Student: The target is the chaperone modulatory protein CbpM from Alphaproteobacteria, and the site is a mostly helical surface mixing acidic and hydrophobic residues. The binder is an antibody Fv.

Target sequence: MARTLAEVVATTEVAENDVVAWVEQRWVLPSEQDDQWLFDDADVARVSLIQELREDMDVNDDAMPVVLKLLDQVYGLRAALQEMQEAVQSLPEEHRQALQDRVQDVLRRHGQG

Starting Fv: VH: QVQLQESGPGLVKPSETLSLTCTVSGFNVEYSSWHWVRQAPGKGLEWLGVIYQYIFTYYNTPFTSRLTISVDTSKNQFSLKLSSVTAADTAVYYCARTYSSAFPHWGQGTLVTVSS VL: EIVLTQSPDFQSVTPKEKVTITCRASQSVSSKLHWYQQKPDQSPKLLIKHASTLESGIPSRFSGSGSGTDFTLTINSLEAEDAATYYCQQSNSLPLTFGQGTKLEIK

How should I read the results?

Tutor: The structures and every effect on binding are computed predictions, not measurements. HC and LC mark the antibody's heavy and light chains, each numbered sequentially, and residues without a prefix are the target's. Each variant is compared with the template, the best design so far.

Student: HC Q53 hydrogen-bonds to the A45 backbone and touches L49, HC S100 hydrogen-bonds to E13, and LC S91 grazes D56. Should HC Q53V, HC S100T and LC S91K go into affinity maturation together?

Tutor: No; they are predicted to undermine binding. The antibody has no reliable placement, so contacts cannot tell us which swap is responsible.

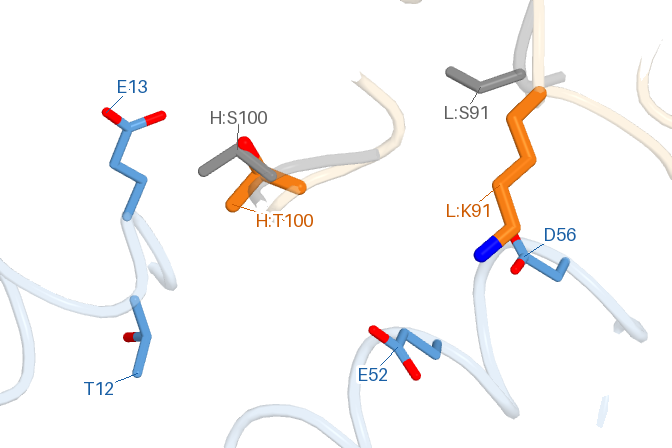
HC S100T and LC S91K overlaid on the template's pose near E13 and D56, with old side chains gray, new ones orange and target residues blue. Dashes in these pictures mark polar contacts in a single prediction; only those that persist from model to model count as bonds in the text.

Student: HC F56 rests against M57. I propose that HC F56M would impair recognition. True?

Tutor: Not true; predicted recognition stays about steady. The flexible methionine reaches L53, M57 and L71, but the wider contact brings no clear benefit, and the template stays.

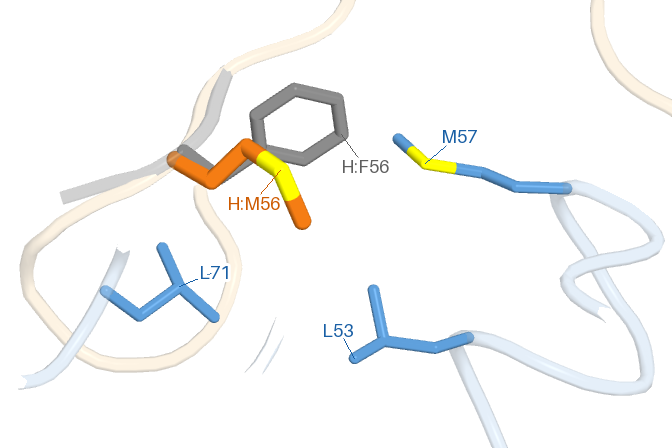
HC F56M with target L53, M57 and L71.

Student: At that same contact with M57, classify binding with HC F56L as increased, decreased or unchanged.

Tutor: Increased, in the prediction, and this becomes the template. Leucine still touches M57, while HC Y52 trades its packing against L49 for D56 and M57. Perhaps a compact, branched neighbor lets that tyrosine settle better than phenylalanine or methionine does.

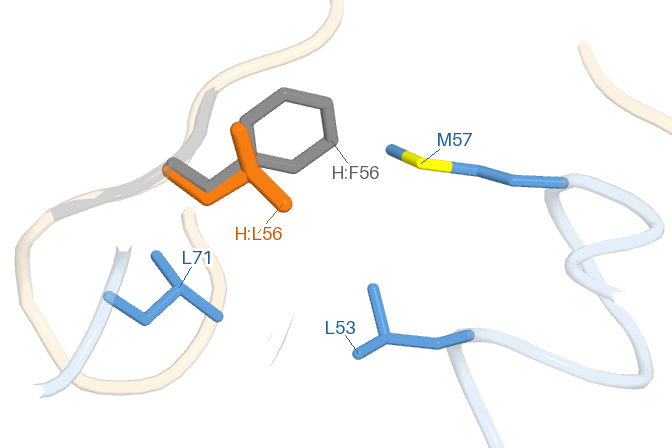
HC F56L with target L53, M57 and L71.

Student: HC Q53 contacts A45, L49 and Y75, HC Y99 contacts T11 and E13, and HC S100 hydrogen-bonds to E13. Do HC Q53L, HC Y99N and HC S100Y together improve affinity?

Tutor: No, predicted affinity drops sharply, and no dependable pose emerges. Losing the glutamine and serine hydrogen bonds may contribute, but the swaps cannot be separated.

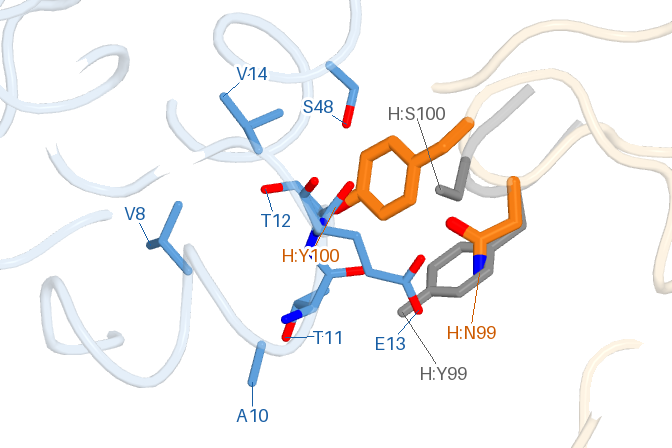
HC S100Y and HC Y99N overlaid on the template's pose near A10, T11 and E13.

Student: HC Y52 lies against E52, D56 and M57 and hydrogen-bonds to D56. Should HC Y52F go forward?

Tutor: No; it is expected to undermine binding severely, and the pose becomes uncertain. Phenylalanine lacks only the hydroxyl, which suggests that the bond to the D56 carboxylate matters greatly.

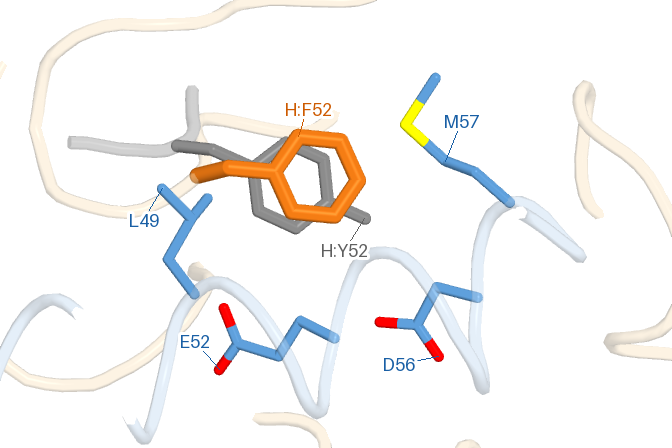
HC Y52F with target E52, D56 and M57.

Student: HC I55 sits against V74, Y75 and R78. Is it true that HC I55D would impair recognition?

Tutor: Not true; modelled recognition improves, and the swap joins the template. Aspartate exchanges that packing for a salt bridge to R78, while HC Y54 gains contact with L49 and L71. Both the charge pairing and the resettled loop may help.

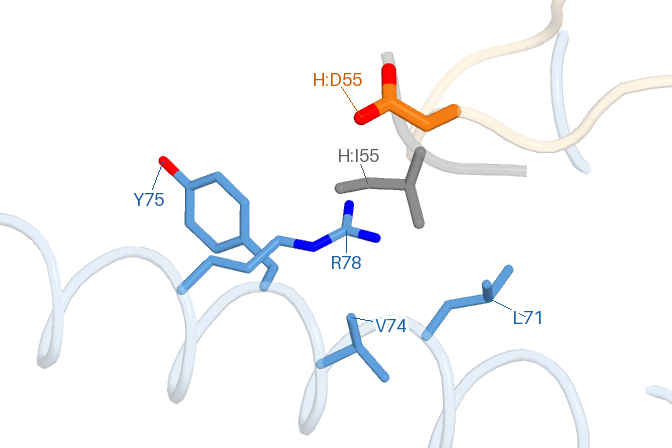
HC I55D with target V74, Y75 and R78.

Student: HC S33 hydrogen-bonds to E52, while HC D55 and LC K32 form salt bridges with R78 and E55, respectively. How would you classify binding with HC S33R, HC D55I and LC K32A?

Tutor: Greatly decreased, by the prediction, with no trustworthy pose. The variant removes both salt-bridging side chains and puts a long arginine where a small serine fitted. Any of these could contribute.

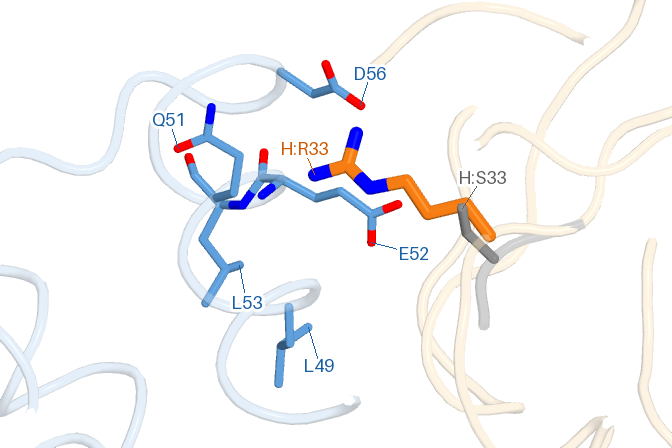
HC S33R overlaid on the template's pose near L49, E52 and D56.

Student: Take the lysine paired with E55 by itself. Does LC K32I improve affinity?

Tutor: No, computed affinity falls steeply, and the antibody's placement is unresolved. Isoleucine cannot pair with a carboxylate, so this single swap points to the salt bridge as an anchor.

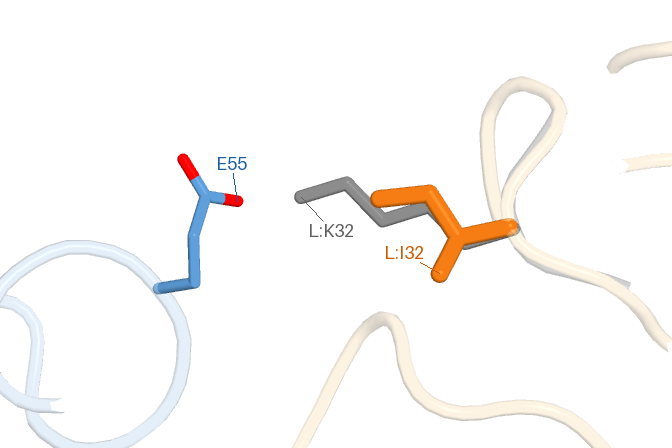
LC K32I overlaid on the template's pose near E55.

Student: HC Y99 touches T11 and hydrogen-bonds to the A10 and T11 backbone. HC E30 and LC L96 make no lasting target contact. Should HC E30S, HC Y99S and LC L96F go into maturation?

Tutor: Yes; together they are predicted to boost binding, and all three enter the template. LC F96 now lies against D56, HC S99 only brushes E13, and HC S30 has no stable partner. The added packing may help, as may shedding a negative charge when facing an acidic target, but no single swap can take the credit.

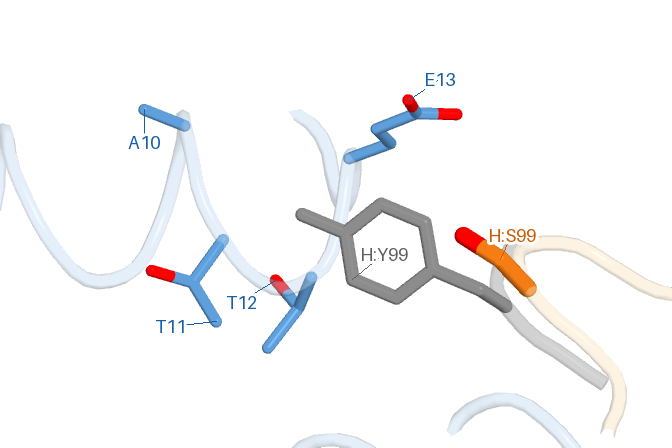
HC Y99S with target A10, T11, T12 and E13.

Student: HC Y52 still bonds to D56, while HC T98 skims E52 and LC S91 skims D56. HC Y52L, HC T98L and LC S91H would impair recognition: true?

Tutor: True, predicted recognition is badly impaired. HC L52 touches L49, HC L98 meets E52, and LC H91 hydrogen-bonds to D56. These contacts apparently cannot replace the tyrosine's, though the other swaps may carry their own costs.

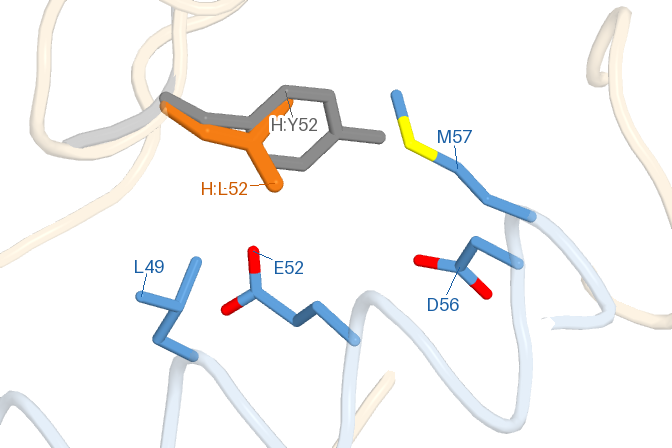
HC Y52L with target L49, E52, D56 and M57.

Student: HC L56 now rests on L71, with HC Y52 and LC S91 placed as before. Classify binding with HC Y52F, HC L56I and LC S91G.

Tutor: Strongly decreased, as modelled. HC I56 touches M57 and L71, and LC G91 stays at the edge of D56. HC F52 keeps E52 and M57 but loses D56, which fits the result for that swap alone.

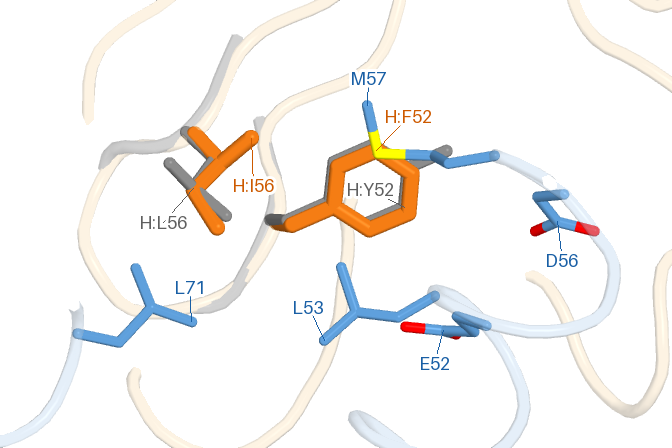
HC Y52F and HC L56I with target E52, D56, M57 and L71.

Student: HC S33 bonds to E52, and both HC Y52 and LC F96 contact D56. Do HC S33R, HC Y52H and LC F96S improve affinity?

Tutor: No, expected affinity is far lower, and there is no reliable structure to inspect. Disturbing several partners of the same acidic patch at once is a plausible cause.

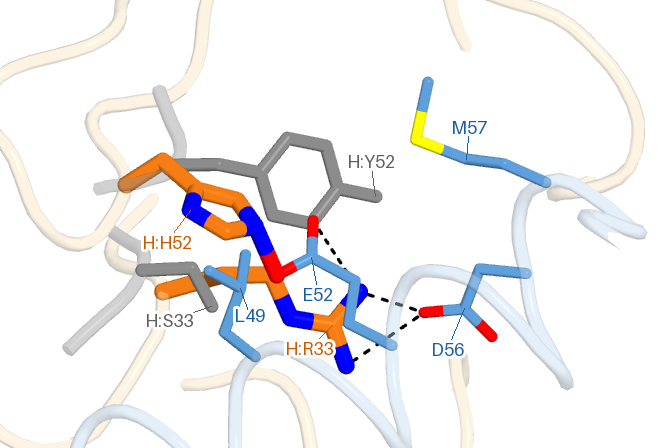
HC Y52H and HC S33R with target E52, D56 and M57.

Student: LC K32 holds its salt bridge to E55. Should LC K32H be taken forward?

Tutor: No; it is predicted to weaken binding greatly. Histidine still hydrogen-bonds to E55, but it is shorter and mostly uncharged at neutral pH. Together with the isoleucine result, this suggests a need for lysine's charge and reach.

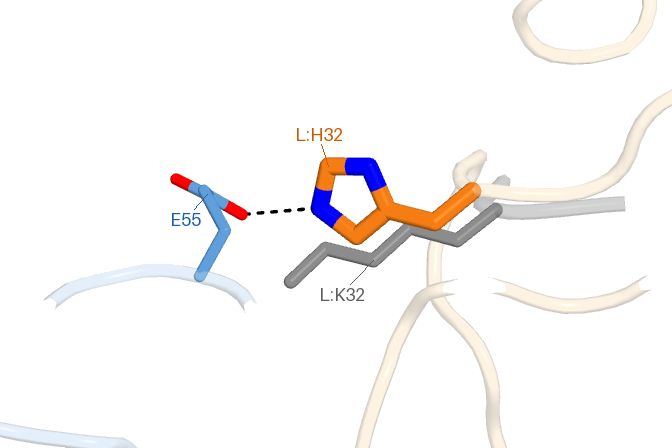
LC K32H with target E55.

Student: Back to the tyrosine against E52, D56 and M57. Would it be true to say HC Y52W impairs recognition?

Tutor: True, computed recognition suffers heavily. Tryptophan touches L49, E52 and M57, and hydrogen-bonds to E52 instead of D56. HC Y54 also loses a hydrogen bond to D72, so the larger ring probably disturbs the loop too.

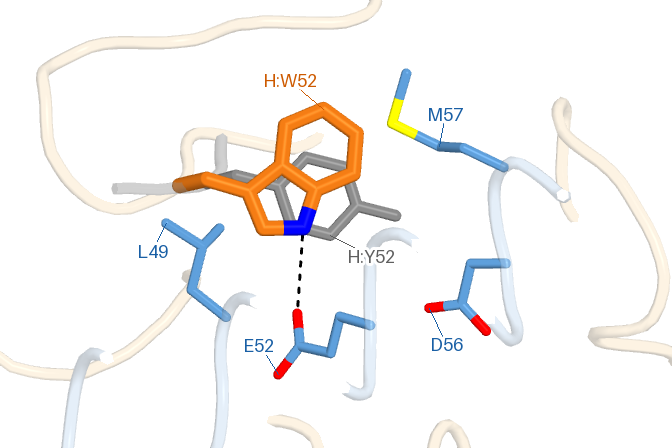
HC Y52W with target L49, E52, D56 and M57.

Student: For that same tyrosine, where does HC Y52I fall: binding increased, decreased or unchanged?

Tutor: Decreased, by a wide predicted margin. Isoleucine contacts E52, L53 and M57, and the antibody shifts. HC S33 switches from E52 to D56, and HC Y31 leaves D41 and A42. The tyrosine therefore seems to help hold the wider interface in register.

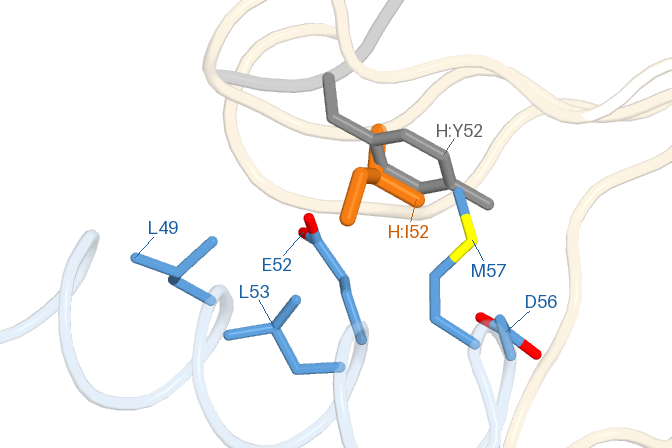
HC Y52I with target E52, L53, D56 and M57.

Student: HC Y54 nestles among L49, L71 and Y75, hydrogen-bonds to D72 and makes a backbone hydrogen bond to R78. HC S33 bonds to E52, and LC N92 grazes E55. Tell me whether HC S33K, HC Y54W and LC N92Q improve affinity.

Tutor: No, predicted affinity drops a long way, with no settled pose. All three side chains grow, so crowding is possible, but the cause cannot be isolated.

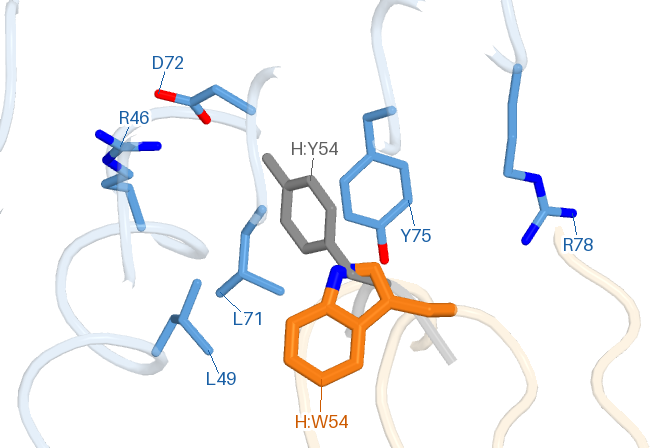
HC Y54W with target L49, L71, D72, Y75 and R78.

Student: Which design comes out best overall?

Tutor: The template carrying HC E30S, HC I55D, HC F56L, HC Y99S and LC L96F. It is predicted to bind far better than the start, and its interface is modelled with confidence.

Final Fv: VH: QVQLQESGPGLVKPSETLSLTCTVSGFNVSYSSWHWVRQAPGKGLEWLGVIYQYDLTYYNTPFTSRLTISVDTSKNQFSLKLSSVTAADTAVYYCARTSSSAFPHWGQGTLVTVSS VL: EIVLTQSPDFQSVTPKEKVTITCRASQSVSSKLHWYQQKPDQSPKLLIKHASTLESGIPSRFSGSGSGTDFTLTINSLEAEDAATYYCQQSNSLPFTFGQGTKLEIK

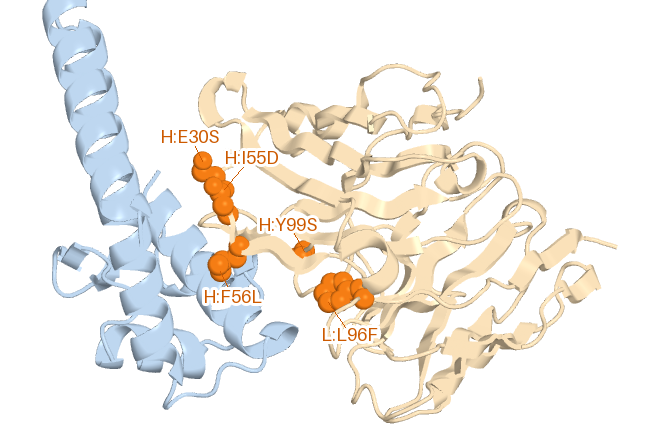
The final complex, with the target pale blue, the binder pale orange and side chains that differ from the start as orange spheres.

Student: What does this target want from a binder?

Tutor: The predictions most clearly favor tyrosine at HC 52, with its ring against E52 and M57 and its hydroxyl bonded to D56, and lysine at LC 32, paired with E55.

They also prefer leucine to phenylalanine or methionine at HC 56, by the hydrophobic M57 and L71. Aspartate beats isoleucine at HC 55, although its salt bridge to R78 is not among the final contacts. Serines at HC 30 and HC 99 and phenylalanine at LC 96 are supported only as a set.

Other modelled contacts are never tested singly. HC Y31, HC Q53 and HC Y54 cover the helices, HC S33 and HC S101 offer small hydroxyls to E52 and D56, and HC S100 and LC K49 engage E13.

The predictions argue against replacing HC Y52, even with another aromatic, or removing the charge of LC K32. Long basic residues at HC 33 also look risky, though they appear only alongside other swaps.